Side-chain replacements in a minibinder against a Pyrococcus YkgJ family protein

The surface this binder covered on its target, a YkgJ family cysteine cluster protein from Pyrococcus, was a hydrophobic stretch of strands and helix bordered by lysines and arginines. The 89-residue binder lay across it mainly with its N-terminal loop and two helices.

Target sequence: MERLLAKINLKTGELDVIDEDFRFKCIDNCGKCCIENDVPLRDEDIERIKELGYDEDYFVDFTKMVYRGSNFLGYTIKKRPFDDACVFLDPETKMCRIYENRPLACRIYPFKLVKHGDELEIYVRDVDCPGINHPEGVPV

Starting binder: DEEIDILDFDIDREEVEAAADENFDGVALYLLVQVLTQGDSRDYREEAEQALRELAERTGISPETYSKALRVLHRILRILRPYPFSRRQ

Modelled complex:
């Protein structure tokens, strides 16, 4: 189950911390999200990655669409046939080759941010990410 | 009262600028998405502050709106810190 960590009131900026014990630290060279996550690409993500010199055909999977309800979120980032990992994951180092230019979905992983009325709700997804509750992680 | 995932959030810049003081949550979320989708930033907080200053200069938003928007942005970005966590050991 995804777990609610905090709420931020968008009208006042007030923070309501629900899970005071939560900690997070992204682990270098992990690579799990690049294998397990189906990443929708926004137009802005595609343009930013193209500016690095990549063709769309290299990193966009035009056969896989991501929807939320009836809303089209985008085509997914392409994965390699031999290891089923994102084309940008270095298979030896397990580092993302475009880390500083990652799609929005990758930048917020493993979190889920949902606007609900005047509040922004921040969840942690139920995924196998070693950064979740890492002892050296930072709190909400 | 529908849930809107930030990945599906589509804010028209012109709508935000036309009603900035009245559409405070739109201002904050627009700037958040803009800052997160810019390349190569080591400090999203400074980028958020600059983006908000530029918006305020164009629209003349009130000091109260400015302060609230900045607070929201800083709170969200602190949680998401995609760079400072992994930059050093």

All structures, and all verdicts on whether binding rose, fell or held, were computed rather than measured. Each mutant was built on the best design so far, the template. Residues are the binder's unless marked as the target's.

The first mutant combined Leu36→Met and Leu80→Met. Leu36 had rested on target Leu104, and Leu80 on target Phe111 and Leu113. Relative to the template, it was predicted to bind worse. Both methionines kept those partners and added target Ile108, so lost contact was not the explanation; greater flexibility may have been the cost.

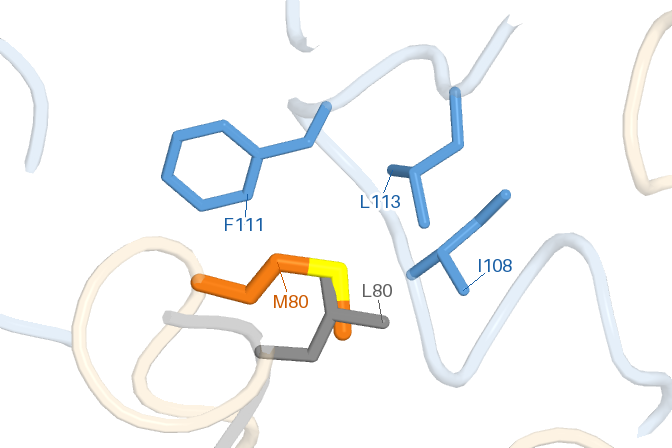
Leu80→Met, with the old side chain gray, the new one orange, and target Ile108, Phe111 and Leu113 blue. Each close-up shows one of several predicted models, with close polar atoms joined by dashes; the text follows the consensus of the predictions, so the two can differ.

Next came Glu3→Pro, Asp8→Asn, Thr37→Met and Tyr83→Leu. The old side chains had touched, respectively, target Val114 and His116, Leu73, Leu104, and Tyr99. The set seemed favorable to modelled binding and became the template. Leu83 settled against target Phe24, Ile108 and Phe111, Met37 leaned on target Arg48, and Pro3 removed a negative charge near target Glu121. Better hydrophobic burial and less repulsion were plausible causes, though no replacement was isolated.

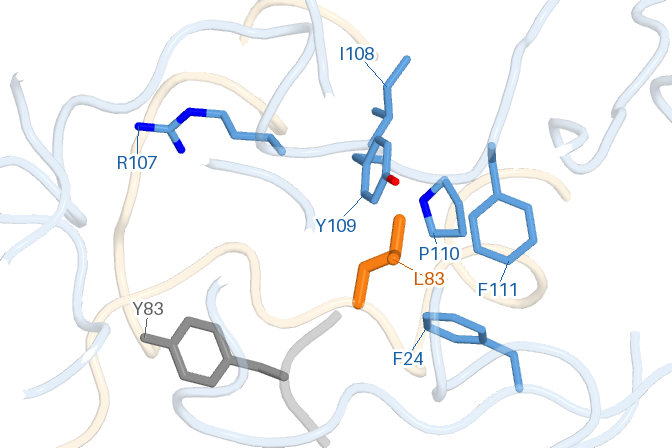
Tyr83→Leu near target Phe24, Ile108 and Phe111, with the old binder overlaid on the new pose.

Asp10→Arg was paired with Pro84→Ile. Asp10 had no stable partner, while Pro84 had touched target Cys26 and hydrogen-bonded through its backbone to target Tyr99 and Arg102. The prediction suggested a more potent binder, and both were carried forward. Arg10 lay against target Leu73 and hydrogen-bonded to its backbone, perhaps outweighing repulsion from target Arg42. Ile84 made no lasting contact.

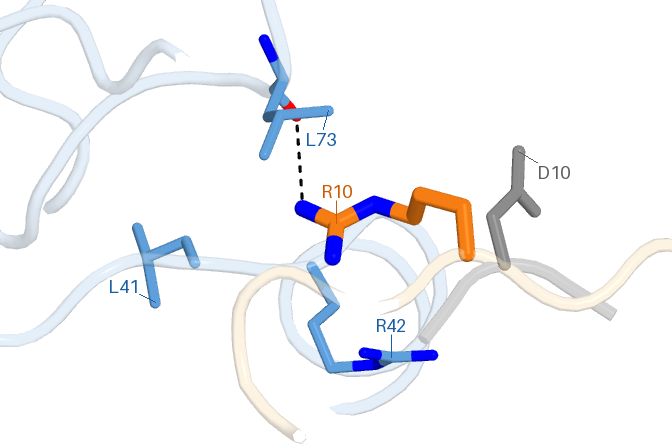
Asp10→Arg beside target Leu41, Arg42 and Leu73.

Another mutant carried Asn8→Glu, Leu80→Gly, Pro82→Ala and Ser86→Asn. Asn8 had touched target Leu73, Leu80 target Leu113, Pro82 a patch including target Phe22 and Phe111, and Ser86 target Phe24 and Lys25. As I read the prediction, this was a large loss for binding. Glu8 formed a salt bridge with target Arg68, but the other positions largely disengaged. Glycine may also have destabilized the helix.

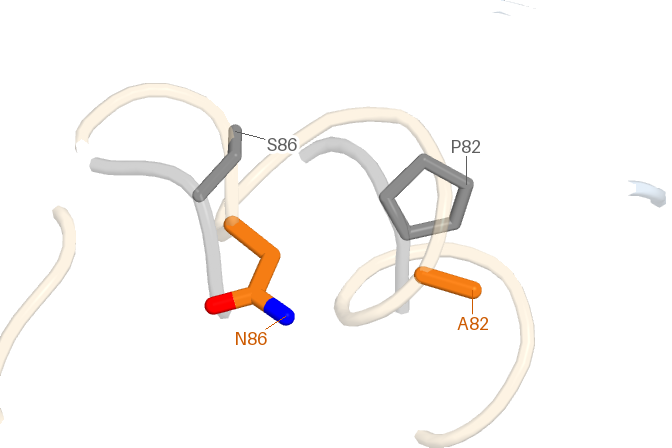
Pro82→Ala and Ser86→Asn, with the old binder overlaid on the new pose and no target residue close enough to draw.

Ile4→Asp and Arg87→Phe replaced a residue resting on target Arg68 and one hydrogen-bonded to the backbone of target Arg107. The calculation flagged a possible affinity loss. Asp4 kept only its backbone bond to target Lys115, and Phe87 touched target Arg107 without the hydrogen bond. Backbone bonds to target Arg42 also disappeared, suggesting a loosened N-terminal loop.

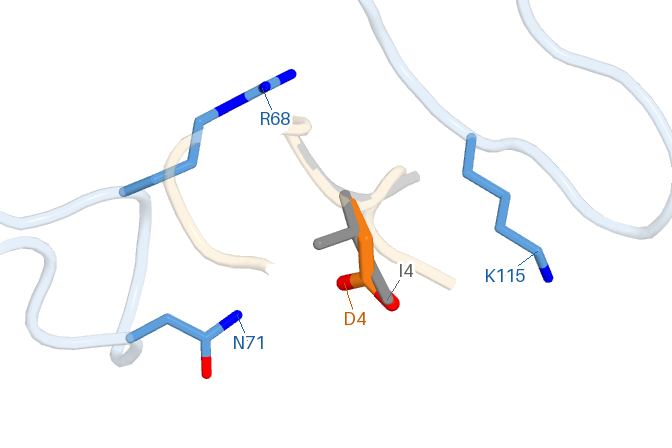
Ile4→Asp near target Arg68, Asn71 and Lys115.

Arg71→Lys came with Pro82→Val. Arg71 had grazed target Thr12 and Gly13, while Pro82 sat against target Phe22, Phe111, Pro139 and Val140. Predicted binding worsened. Lys71 hydrogen-bonded to the backbone of target Thr12, and Val82 met target Phe24, Phe111 and Val138. Arg78 lost contacts, so valine may have seated this helix less well.

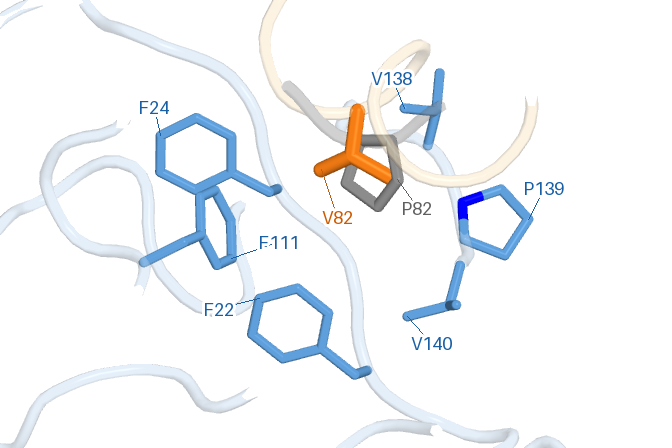
Pro82→Val among target Phe22, Phe24, Phe111 and Val138.

Leu36→Lys and Asp40→Met changed the leucine on target Leu104 and the aspartate salt-bridged to target Arg102. By the calculation, this mutant probably bound worse than the template. Lys36 retained only its backbone bond to target Arg107, which Met40 now touched. Losing an acid and adding a base likely suited this arginine-lined patch poorly.

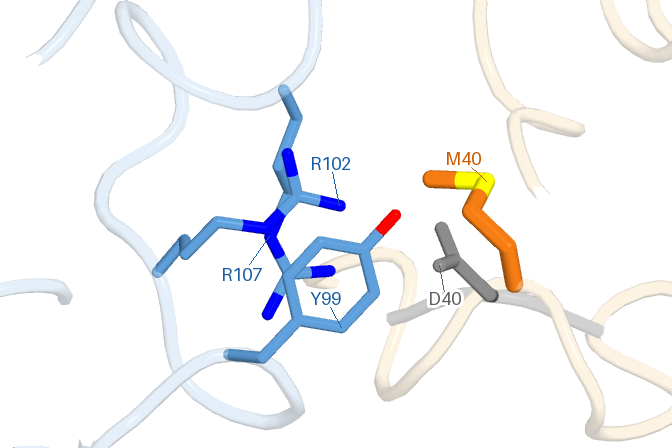
Asp40→Met near target Tyr99, Arg102 and Arg107.

Leu32→Asp was combined with Arg87→Ile. Leu32 had brushed target Leu113 and Leu120, and Arg87 had bonded to the backbone of target Arg107. The pair appeared strongly unfavorable to computed binding. Neither new residue held a contact, and the binder shifted. A charge facing leucines and a lost hydrogen bond could both have contributed.

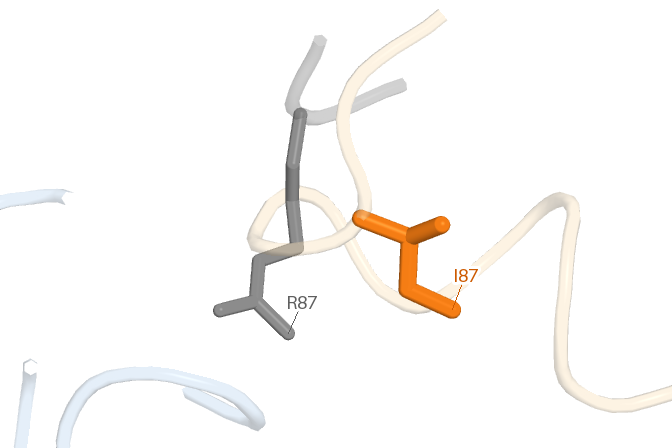
Arg87→Ile, with the old binder overlaid on the new pose and no target residue close enough to draw.

Arg10→Phe and Leu36→Phe put rings where the template touched target Leu73 and Leu104, respectively. The model suggested a far less potent binder. Phe36 kept its contacts and added target Ile108, whereas Phe10 left target Leu73 and only skimmed target Arg68. I suspected the missing arginine hydrogen bond, though crowding at position 36 remained possible.

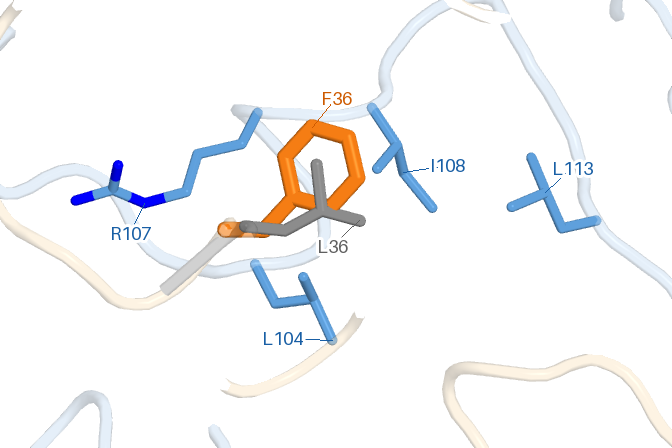
Leu36→Phe beside target Leu104, Arg107, Ile108 and Leu113.

Then came Leu7→Phe, Arg10→His, Leu83→Arg and Ser86→Gly. Leu7 had nestled among target Pro40, Leu104, Ala105 and Ile108. Arg10 had held target Leu73, Leu83 target Ile108 and Phe111, and Ser86 target Phe24 and Lys25. I read the computed result as a loss for binding. The binder moved, Phe7 lost target Ile108, and His10 and Gly86 made little or no contact. Arg83 found backbone hydrogen bonds but sat near target Arg102, perhaps a poor exchange for hydrophobic burial.

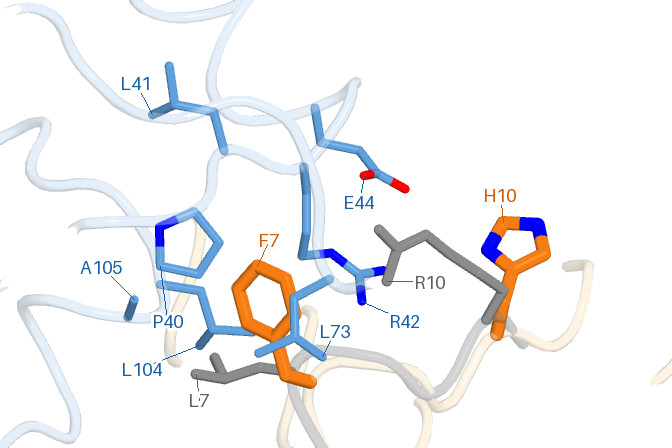
Leu7→Phe and Arg10→His near target Pro40, Arg42, Glu44, Leu73 and Leu104.

Asp1→Asn accompanied Leu83→Met. Asp1 had grazed target His116 and Gly117, while Leu83 lay on target Ile108 and Phe111. The prediction flagged a possible drop in affinity. Asn1 touched target Gly117, and Met83 traded target Ile108 for Val140, hinting that shape mattered here as well as hydrophobicity.

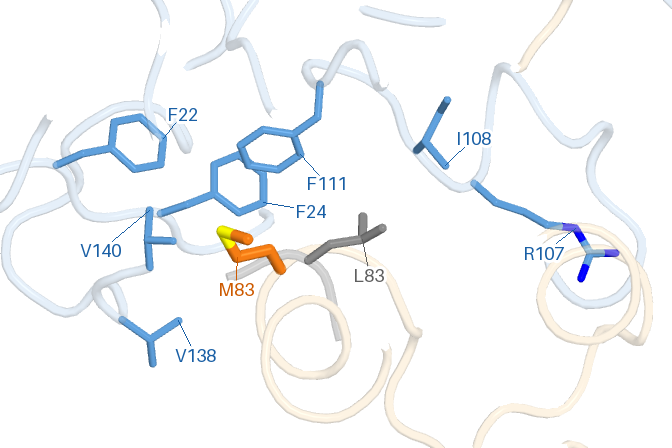
Leu83→Met among target Phe24, Ile108, Phe111 and Val140.

Leu29→Asp and Pro82→Tyr replaced the leucine against target Leu10, Lys115 and Leu120, and the proline on the patch around target Phe111. Modelled binding worsened. Asp29 formed a salt bridge with target Lys115, and Tyr82 touched only target Val138. The charge pair apparently could not repay the lost hydrophobic contact.

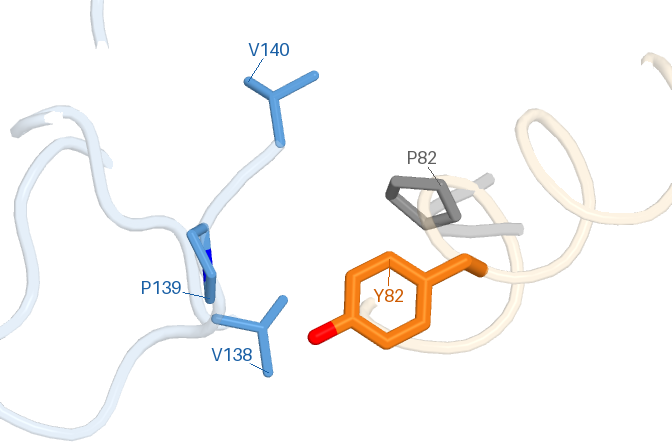
Pro82→Tyr near target Val138, Pro139 and Val140, with the old binder overlaid on the new pose.

Ile6→Leu, Gly39→Pro, Val72→Ile and Ile79→Phe were tried together. Ile6 had touched target Leu113, Val72 target Leu10, and Ile79 target Ile122, while Gly39 skimmed target Glu100 and Arg107. The mutant was expected to bind about as well as the template, which stayed. Leu6 and Pro39 kept the same partners, Ile72 added target Lys11, and Phe79 added target Ala6, Leu15 and Val140. Losses elsewhere, including the Arg10 hydrogen bond, may have offset this.

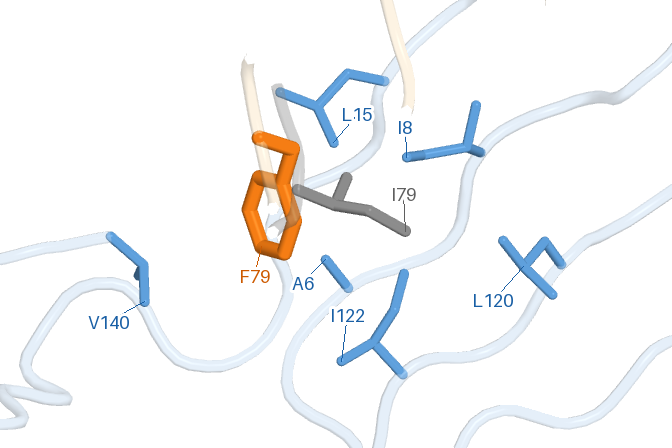
Ile79→Phe among target Ala6, Leu15, Ile122 and Val140.

Arg10→Phe returned with Leu36→His, again at the positions touching target Leu73 and Leu104. In the template, these seemed highly unfavorable to predicted binding. His36 had no stable partner, Phe10 made only glancing contact, and the binder shifted, losing backbone bonds to target Arg42. Polar histidine may have fitted poorly, but the phenylalanine could equally have been responsible.

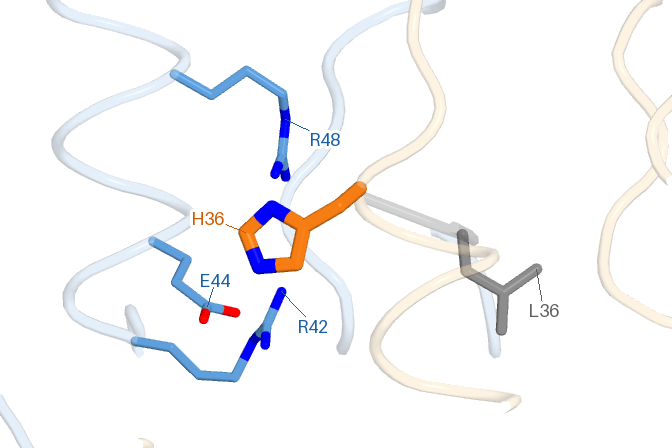
Leu36→His near target Arg42, Glu44 and Arg48, with the old binder overlaid on the new pose.

Ala28→Ile and Arg88→His changed two residues with no persistent target contact. The calculation suggested a more potent binder, and this became the template. Ile28 just reached target Leu10, and His88 brushed target Asp28 and Tyr99. Asp25 gained a salt bridge to target Lys115 while Leu29 lost packing, so the contacts did not clearly explain the gain.

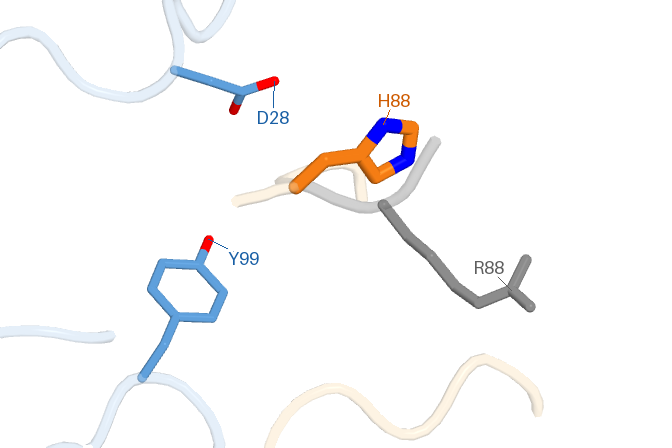
Arg88→His near target Asp28 and Tyr99, with the old binder overlaid on the new pose.

Gly39→Pro and Ile79→Phe were tried on this template, where Gly39 grazed target Arg107 and Ile79 rested on target Ile8 and Leu15. To my eye, the prediction was a non-event for binding, and neither was kept. Pro39 stayed peripheral, while Phe79 added target Ala6, Ile122 and Val140. As before, isoleucine was apparently sufficient there.

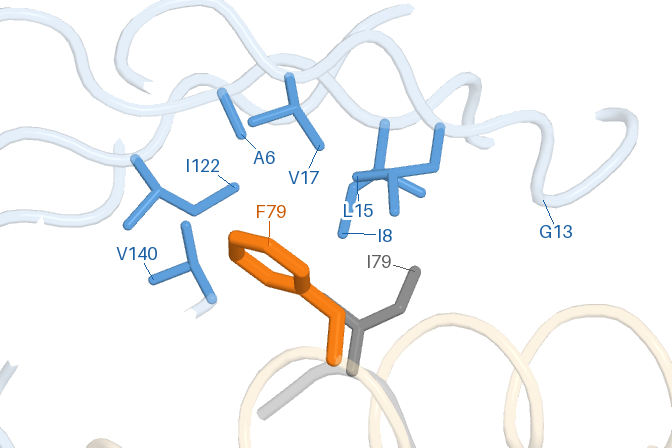
Ile79→Phe among target Ala6, Ile8, Leu15, Ile122 and Val140.

The best design overall carried Glu3→Pro, Asp8→Asn, Asp10→Arg, Ala28→Ile, Thr37→Met, Tyr83→Leu, Pro84→Ile and Arg88→His. It was predicted to bind far better than the start, with a confidently modelled interface.

Final binder: DEPIDILNFRIDREEVEAAADENFDGVILYLLVQVLMQGDSRDYREEAEQALRELAERTGISPETYSKALRVLHRILRILRPLIFSRHQ

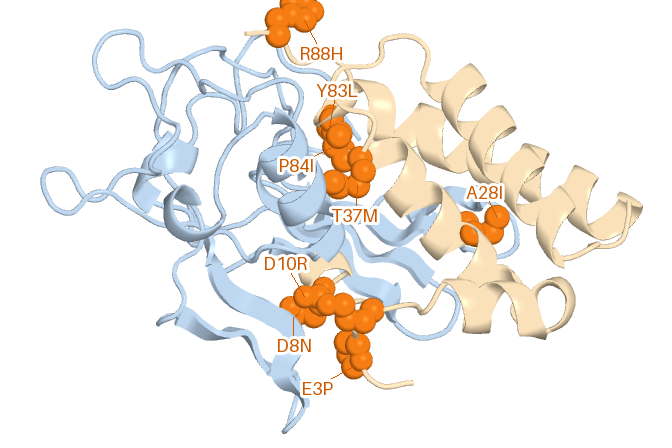
The final complex, with the target pale blue, the binder pale orange and side chains differing from the start as orange spheres.

Since every mutant combined replacements, single-position preferences remained inferences. The predictions favored an N-terminal loop with Ile4 and Ile6 bonded backbone to backbone with target Lys115 and Leu113, plus leucines at 7 and 36 against target Leu104 and at 83 against target Phe111. They also favored keeping Leu29, Leu32, Leu80 and Pro82, with either isoleucine or phenylalanine at 79. Around that core, they preferred arginines at 10 and 87 hydrogen-bonding to the target's backbone, and aspartates at 25 and 40 facing the target's lysines and Arg102. They disfavored mutants that put charges on the hydrophobic patches, removed those arginines, or exchanged the core leucines for longer or bulkier side chains, even when these touched more of the target.